# Designing a helical minibinder against a DUF1579 protein

The binder covered a patch of strands and loops on a DUF1579 domain-containing protein from unclassified Betaproteobacteria. This surface offered histidine rings, exposed backbone, a stretch of proline, threonine and isoleucine, and a charged edge.

Target sequence, possibly one domain of the protein: MEHSFLFEEGTWRAEGEYRDAGGTASPVVGETFIRHEPGRWISEGVLRVRGERPGEHHNRYEIEPFSPGARSTHWISHNPTIGALRGRFVLAGDAILSFYASPTGRYRGFECVQKLDERRYTARGALLEEDKVVSTWALELTQLSSAS

Starting binder, 64 residues long: MTEEERKKLIEEYAEKYKELYKKMSSGDDEAMEKFDELTEEFRDKQSDDDWLYFFLNMGKILYR

In silico complex, binder last:
């Protein structure tokens, strides 16, 4: 399966639902920008939670580019509230799986980014603190632009 | 704590984070260790409710 998300530079719109630790759902919109630099790929974005408790989740992934034929790679992100996150992207058919942890393992996260077509993916994931769910999200990602 | 107190504390934390981030991005391993300590100590001092407020609002303060 060939993937466009991460593998093509460009901009993606995110839309969907964010659920907090109590299970309260809020609409969320956002963007992520993918660029390829020498020796690393960058995925940088924001999710803006709307509704009664508005907020923003900013993220920046520094990704080791996939080697030819490789099915996984590593990434790092410095999250201001949950710490230095180390993770992997793993290609599994029509999905890009992501999982990560903070240095002590206090925070762990998982995301499945599943291809619908060349310009659309779904993303579903969760962040846990120890064994407790901090948040979950269910999104559709739509490609706004692609750089060749 | 009150919303004003929460906002003030998150702003103080954000300044510490920004300084450590500058050092970490230049390869300072000691800054990385201090960053890990900062995030853990901050979390341990907060009630769950106060920390979730910080978690949701930190981006708005940092990227204002």

Nothing was measured in a lab: every structure and outcome here was a computed prediction.

Three binder helices met the target. Helix 1 lay by target His78 and Pro80, helix 2 ran from there toward Arg106, and helix 3 reached Ile82 and the strand from Gly55 to His58. Every swap was made in the binder, and each mutant was built on and compared with the best design so far, the reference.

## 1. Tyr21Glu + Glu40Asp

Tyr21, in helix 1, rested against target His78, while Glu40, in helix 2, formed a salt bridge with target Arg106. The mutant underperformed badly in silico. It had no reliable pose, so its contacts could not be read. Aspartate kept the charge but shortened the reach, which may have mattered, though neither swap was isolated.

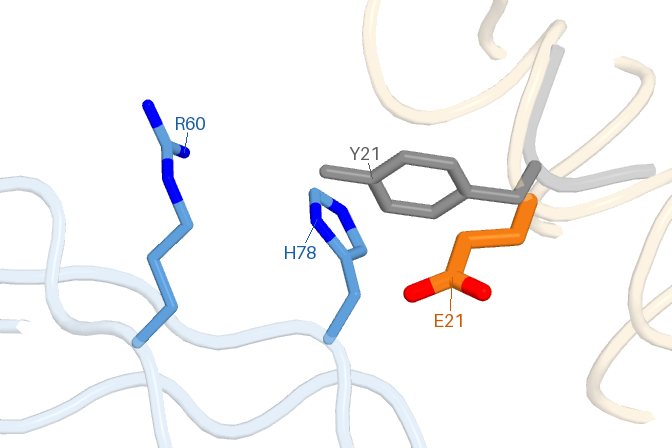
Tyr21Glu overlaid on the reference pose near target Arg60 and His78, with the old side chain gray, the new one orange and target residues blue. In every panel, a dashed line is a polar contact in that particular model; the text goes by what most predictions agree on, which may be fewer bonds.

## 2. Tyr17Phe

In helix 1, Tyr17 leaned on target Pro80 and hydrogen-bonded to the backbone of His78. The prediction put this mutant far behind, with no trustworthy placement. Only a hydroxyl had been removed, suggesting that a polar tip helped here and a ring alone was insufficient.

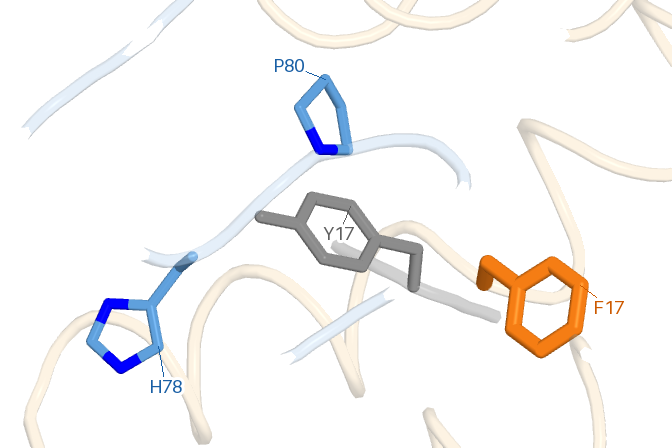
Tyr17Phe beside target His78 and Pro80.

## 3. Phe54Tyr

Phe54, in helix 3, only grazed target Thr81. Adding a hydroxyl left the mutant far behind in the prediction, without a settled pose. So faint a contact did not explain the loss; perhaps the hydroxyl disturbed the binder's own packing.

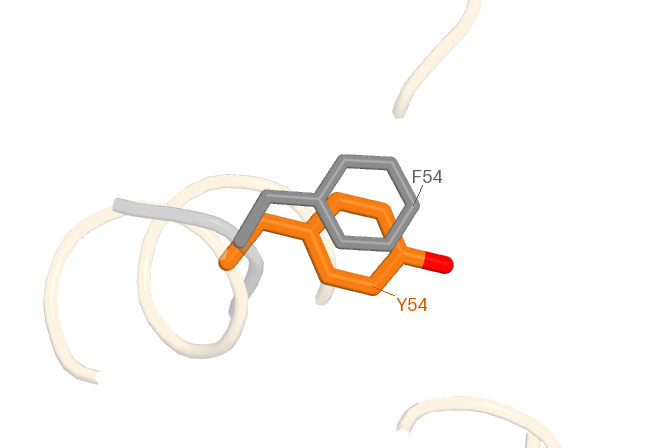
Phe54Tyr, with no target residue near enough to draw.

## 4. Arg43Tyr + Asp44Leu

Both positions lay in helix 2. Arg43 paired with target Glu129 and pressed against Arg106 despite their like charges, while Asp44 formed a salt bridge with that same arginine. In silico, the mutant underperformed by a wide margin. No dependable pose emerged, plausibly because two uncharged side chains could replace neither salt bridge.

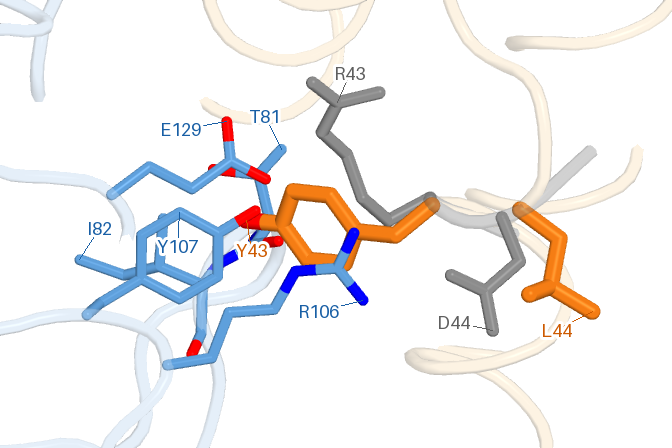
Arg43Tyr + Asp44Leu overlaid on the reference pose near target Arg106, Tyr107 and Glu129.

## 5. Glu11Lys + Thr39Ser + Ile61Val

Thr39, in helix 2, sat against target Gly83; Glu11 in helix 1 and Ile61 in helix 3 had no lasting target contact. This mutant came out behind in the prediction.

Ser39 hydrogen-bonded to the backbone of target Thr81 and Gly83, and the other two positions stayed out of contact. However, binder Tyr13 lost its bond to the target's Pro80 backbone. The new hydrogen bonds apparently did not offset the other changes.

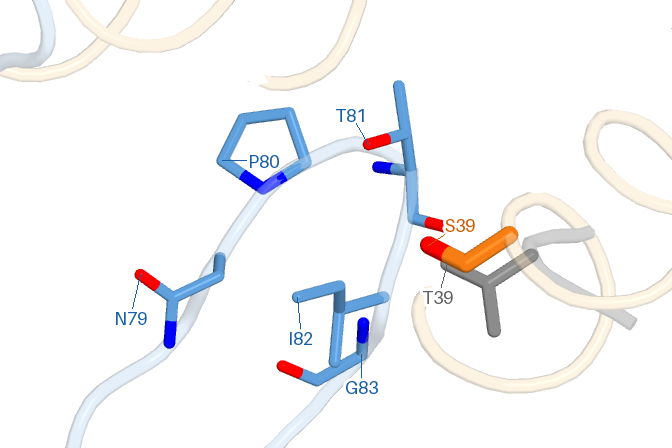
Thr39Ser beside target Thr81, Ile82 and Gly83.

## 6. Glu40Val

This swap replaced only Glu40, the helix 2 partner of target Arg106. The mutant underperformed in silico. Val40 hardly reached the arginine, and binder Met32 slipped off target His78. Losing the salt bridge was a likely cost, and valine is also a poor helix former.

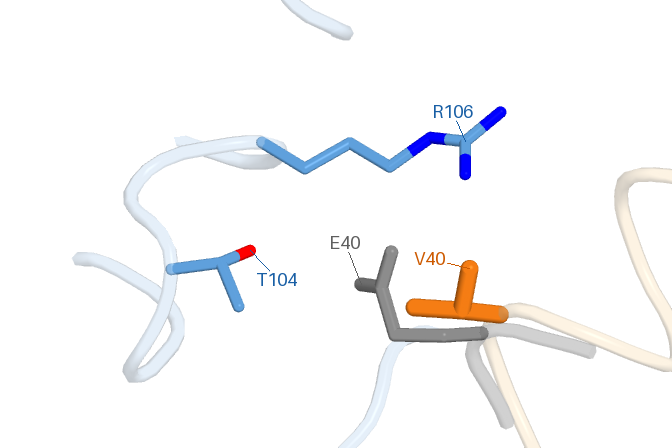
Glu40Val near target Thr104 and Arg106.

## 7. Tyr13Val + Arg43His + Leu56Asn

Tyr13, in helix 1, hydrogen-bonded to the target's Pro80 backbone, and Arg43 paired with target Glu129. Leu56, in helix 3, lay on target Gly55 and His57 and made a backbone-to-backbone bond with Glu56.

The trio came out far behind in the prediction and could not be placed with confidence. Valine had no hydroxyl to offer, and histidine lacked arginine's reach and steady charge, but the blame could not be apportioned.

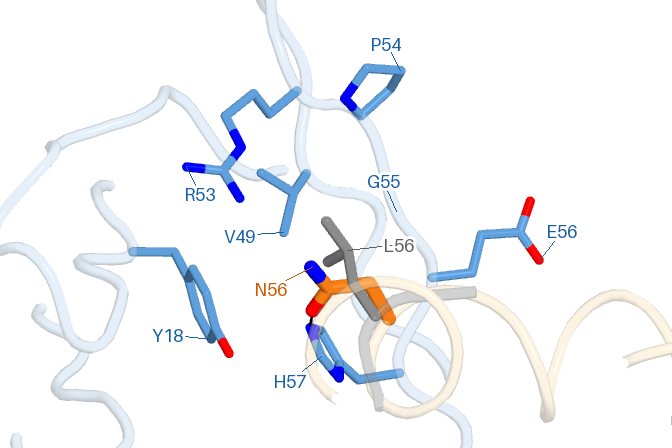
Leu56Asn beside target Gly55, Glu56 and His57.

## 8. Phe55Glu + Leu56Phe

Phe55, in helix 3, nestled among target His57, Ile82, Leu127 and Val134, while its neighbor Leu56 covered target Gly55 and His57. The pair underperformed heavily in silico, leaving the pose uncertain. A charge among mostly greasy residues may have been costly, as may a bulky ring against the strand.

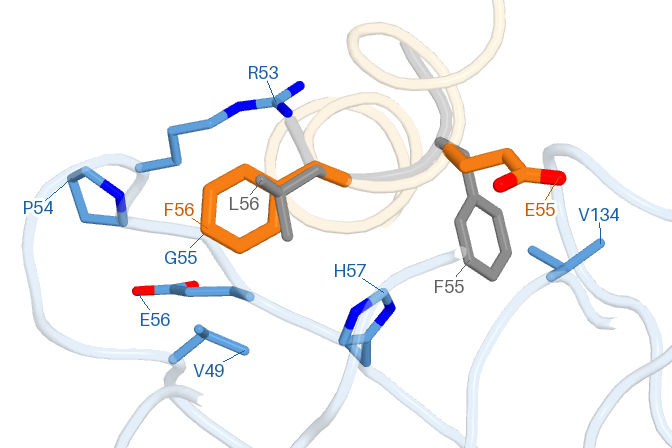
Phe55Glu + Leu56Phe overlaid on the reference pose near target Gly55, His57 and Val134.

## 9. Phe35Trp + Gly59His

From helix 2, Phe35 touched target His78, Pro80, Gly83 and Ala84. Gly59, in helix 3, just brushed target Glu56 and His58. The prediction left this mutant far behind, with no convincing pose. Both swaps added bulk near the target, so crowding was a reasonable guess.

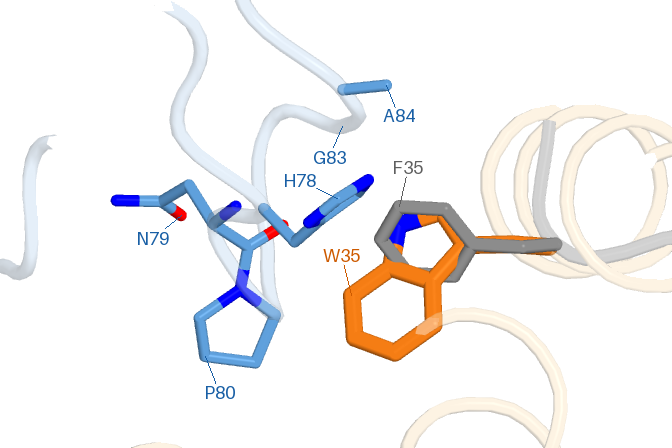
Phe35Trp overlaid on the reference pose among target His78, Pro80, Gly83 and Ala84.

## 10. Met24Gln + Asp36Met + Leu62Ile

One swap fell in each helix: Met24 touched target His78, Asp36 touched Pro103, and Leu62 touched Pro80. Together they underperformed severely in silico, and no clear pose remained. Altering polarity or shape at three packing sites may have spoiled the fit, but no single cause stood out.

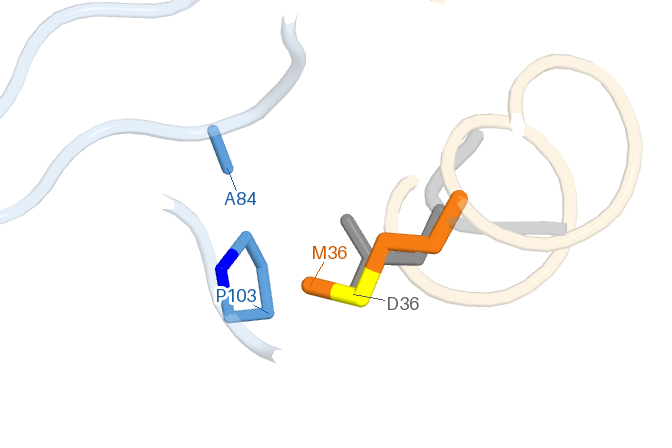
Asp36Met overlaid on the reference pose near target Ala84 and Pro103.

## 11. Asp36Asn + Leu56Asn

Asp36 lay against target Pro103, and Leu56 against target Gly55 and His57. This mutant outperformed the reference in silico and took its place, carrying both swaps forward.

Asn36 stayed on Pro103 and added a hydrogen bond to the target's Ala84 backbone. Asn56 kept the backbone link to target Glu56 and hydrogen-bonded to His57. Amides can both donate and accept hydrogen bonds, which probably suited these polar partners, though the credit could not be divided. Leu56Asn had also appeared in mutant 7, so that loss had not ruled it out.

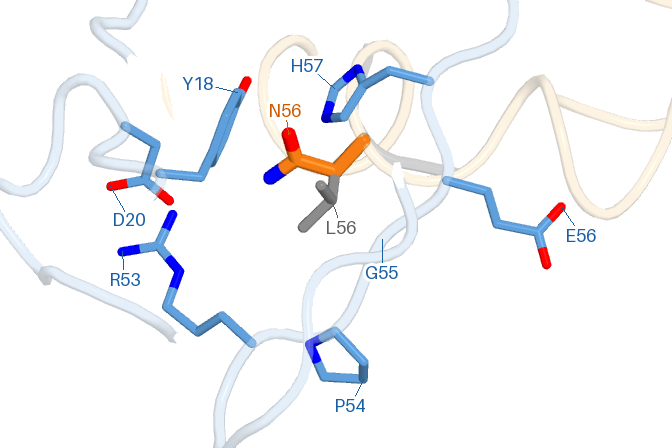
Leu56Asn near target Asp20, Glu56 and His57.

## 12. Phe55His

Phe55 had begun in the largely hydrophobic patch around target Ile82, Leu127 and Val134. With histidine there, the mutant came out ahead in the prediction and became the reference.

His55 hydrogen-bonded to target Thr81, and binder Trp51 gained contact with the same threonine, although binder Glu40 lost a bond to target Thr104. Histidine seemingly worked by keeping a flat ring and adding a polar partner, without the full charge of the glutamate tried earlier.

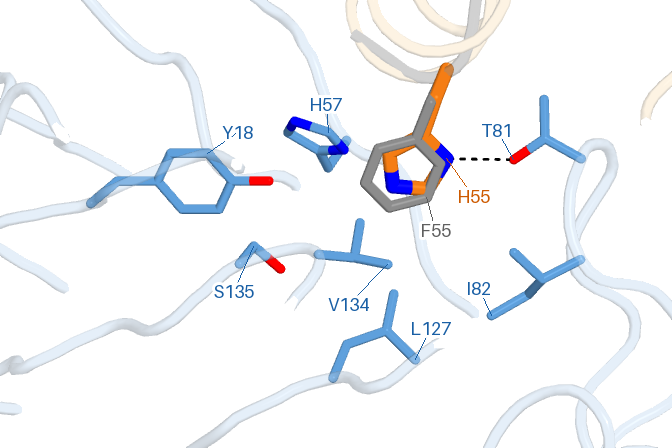
Phe55His among target His57, Thr81, Ile82 and Val134.

## 13. Arg43Ser + Phe54Tyr

Arg43 still paired with target Glu129, close to the positive charges of Arg106 and Lys132, and Phe54 still skimmed target Thr81. The mutant fell far behind in the prediction and lacked a credible pose. Serine gave up the salt bridge, but Phe54Tyr had already been damaging alone and could have accounted for the loss.

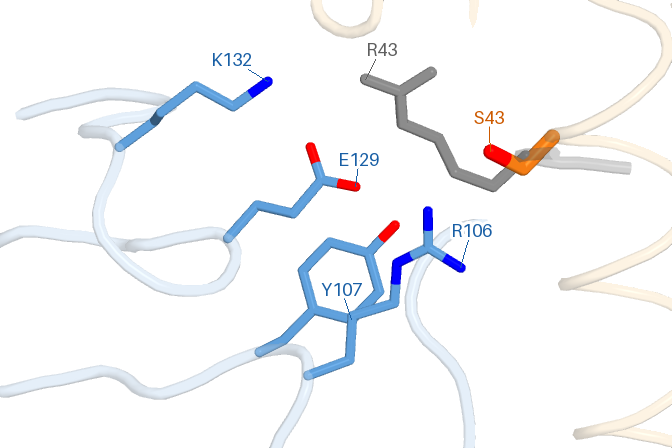
Arg43Ser overlaid on the reference pose near target Arg106, Glu129 and Lys132.

## 14. Phe35His

Phe35 now rested on target Pro80, Gly83 and Ala84. In silico, the mutant ran about level with the reference, and the swap was not kept. His35 held on to Pro80 and Gly83 and hydrogen-bonded to the Pro80 backbone, while binder Thr39 and Trp51 each lost a contact. A similarly sized ring appeared to serve, with gains and losses canceling.

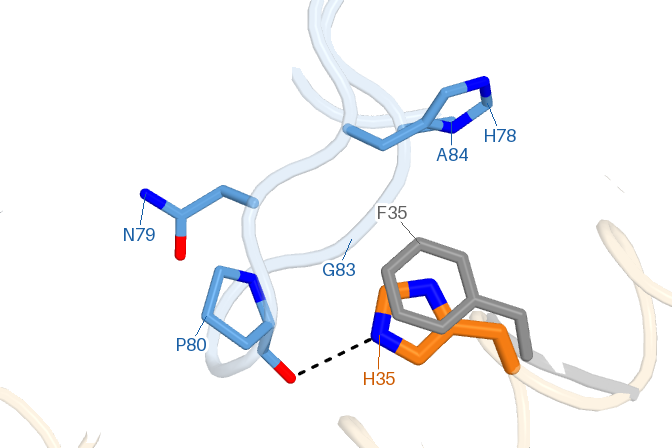
Phe35His beside target Pro80, Gly83 and Ala84.

## 15. Tyr17Glu + Met32Phe

In this reference, Tyr17 lay on target Pro80, and Met32, in helix 2, on target His78. The mutant underperformed in silico.

Glu17 still touched Pro80, while Phe32 met target Ala84 instead of His78. Binder Phe35 left Pro80, and binder Glu40 traded its salt bridge with target Arg106 for a hydrogen bond to Thr104. Poorer packing around the histidine and proline may have been responsible, through either swap.

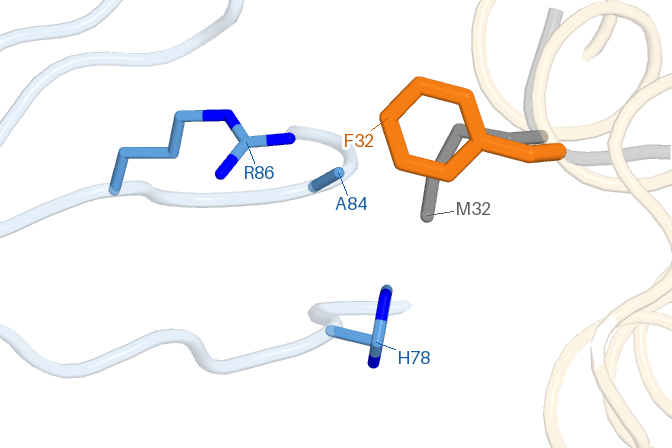
Met32Phe near target His78, Ala84 and Arg86.

## 16. Tyr21Glu + Met24Phe + Thr39Ala

In helix 1, Tyr21 rested on target His78, which Met24 now scarcely reached. Thr39 touched target Thr81, Ile82 and Gly83. The prediction placed this mutant ahead, and all three swaps entered the reference.

Glu21 made only glancing contact with His78, but Phe24 settled against it, as did binder Tyr17 and Phe35, with Tyr17 adding a hydrogen bond. Ala39 kept contact with Ile82. Aromatic rings gathering around the histidine, perhaps helped by a small, helix-friendly alanine, offered a plausible explanation, though no swap was isolated. Tyr21Glu, seen in mutant 1, was evidently tolerable in this company.

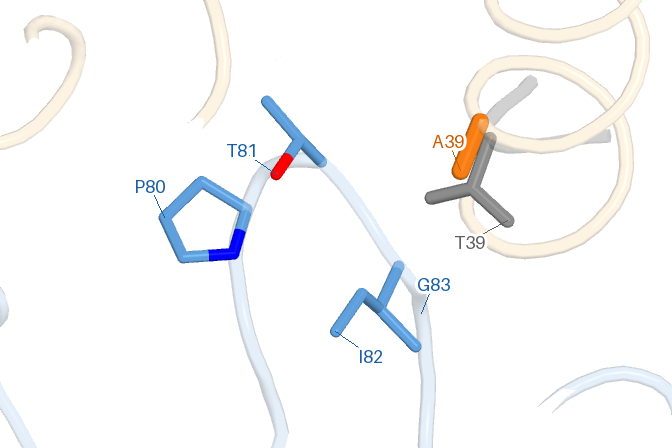
Thr39Ala beside target Thr81, Ile82 and Gly83.

## 17. Ala39Met + Glu40Trp

Ala39 touched target Ile82, and Glu40 hydrogen-bonded to target Thr104. This mutant came out far behind in the prediction.

Met39 lay on target Pro80 and Gly83, and Trp40 spread over target Ser102, Arg106 and Tyr107. Meanwhile, binder Tyr17, Phe35 and Arg43 lost their packing against target His78, Pro80 and Arg106, respectively. The larger side chains seemed to win contacts by displacing established ones.

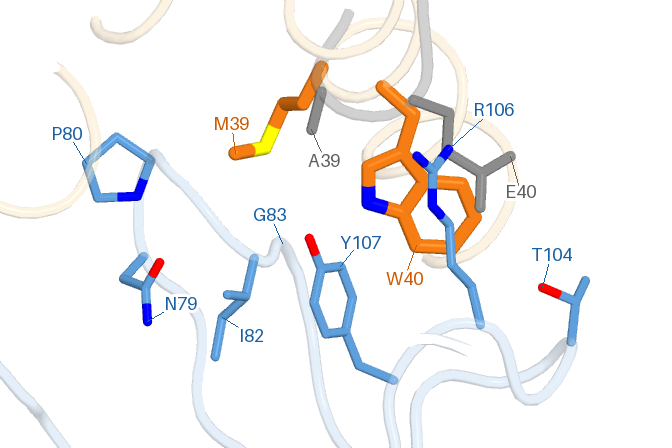
Ala39Met + Glu40Trp near target Pro80, Gly83, Arg106 and Tyr107.

## 18. His55Leu + Met58Asn

In helix 3, His55 hydrogen-bonded to target Thr81 and touched Ile82, while Met58 covered target Pro80 and Thr81. The mutant underperformed sharply in silico, with no secure pose. Leucine removed both ring and hydrogen bond, and asparagine shortened a hydrophobic contact; either could have loosened the hold on Thr81.

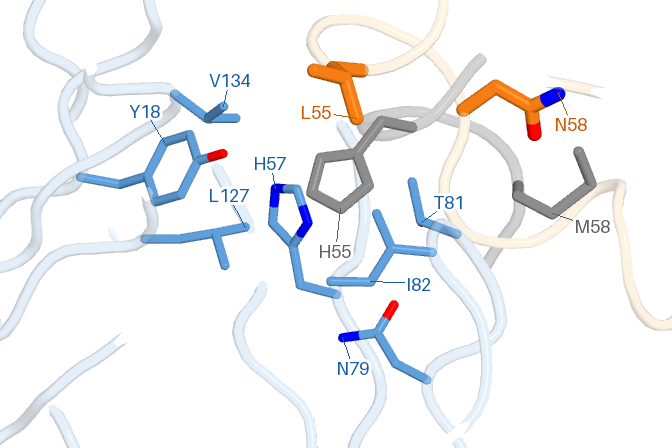
His55Leu + Met58Asn near target Asn79, Thr81 and Ile82.

## What this target wanted from a binder

The best design was mutant 16, carrying Tyr21Glu + Met24Phe + Asp36Asn + Thr39Ala + Phe55His + Leu56Asn. It came out far ahead of the start in the prediction, with a confidently modelled interface.

Final binder: MTEEERKKLIEEYAEKYKELEKKFSSGDDEAMEKFNELAEEFRDKQSDDDWLYFHNNMGKILYR

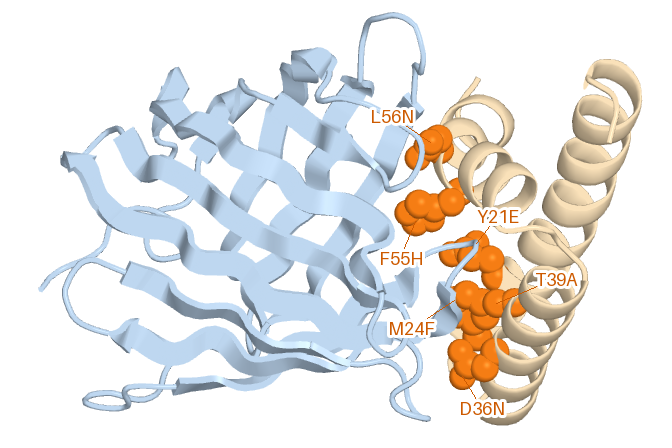
The final complex, with the target pale blue, the binder pale orange and side chains that differ from the start as orange spheres.

The predictions favored aromatic rings around target His78 and Pro80, supplied by binder Tyr17, Phe24 and Phe35, with histidine an even trade at 35. Binder Tyr13 bonded to the Pro80 backbone, while Met58 and Leu62 covered that proline. Target Ile82 was met by the binder's small Ala39 and large Trp51.

They also favored well-placed polar groups: binder His55 for target Thr81, Asn36 for the Ala84 backbone, and Asn56, which finally bonded to target Asp20 and the Glu56 backbone. At the charged edge, the preferred designs kept binder Glu40 near target Thr104 and Arg106, Arg43 opposite Glu129, and Asp44 opposite Arg106.

The clearest things to avoid, each tested alone, were removing the hydroxyl of binder Tyr17, adding one to Phe54, and putting valine at 40. On weaker evidence from combined swaps, the predictions also disfavored extra bulk at binder positions 35, 39, 40 and 59, glutamate or leucine at 55, and giving up the charges at 43 and 44.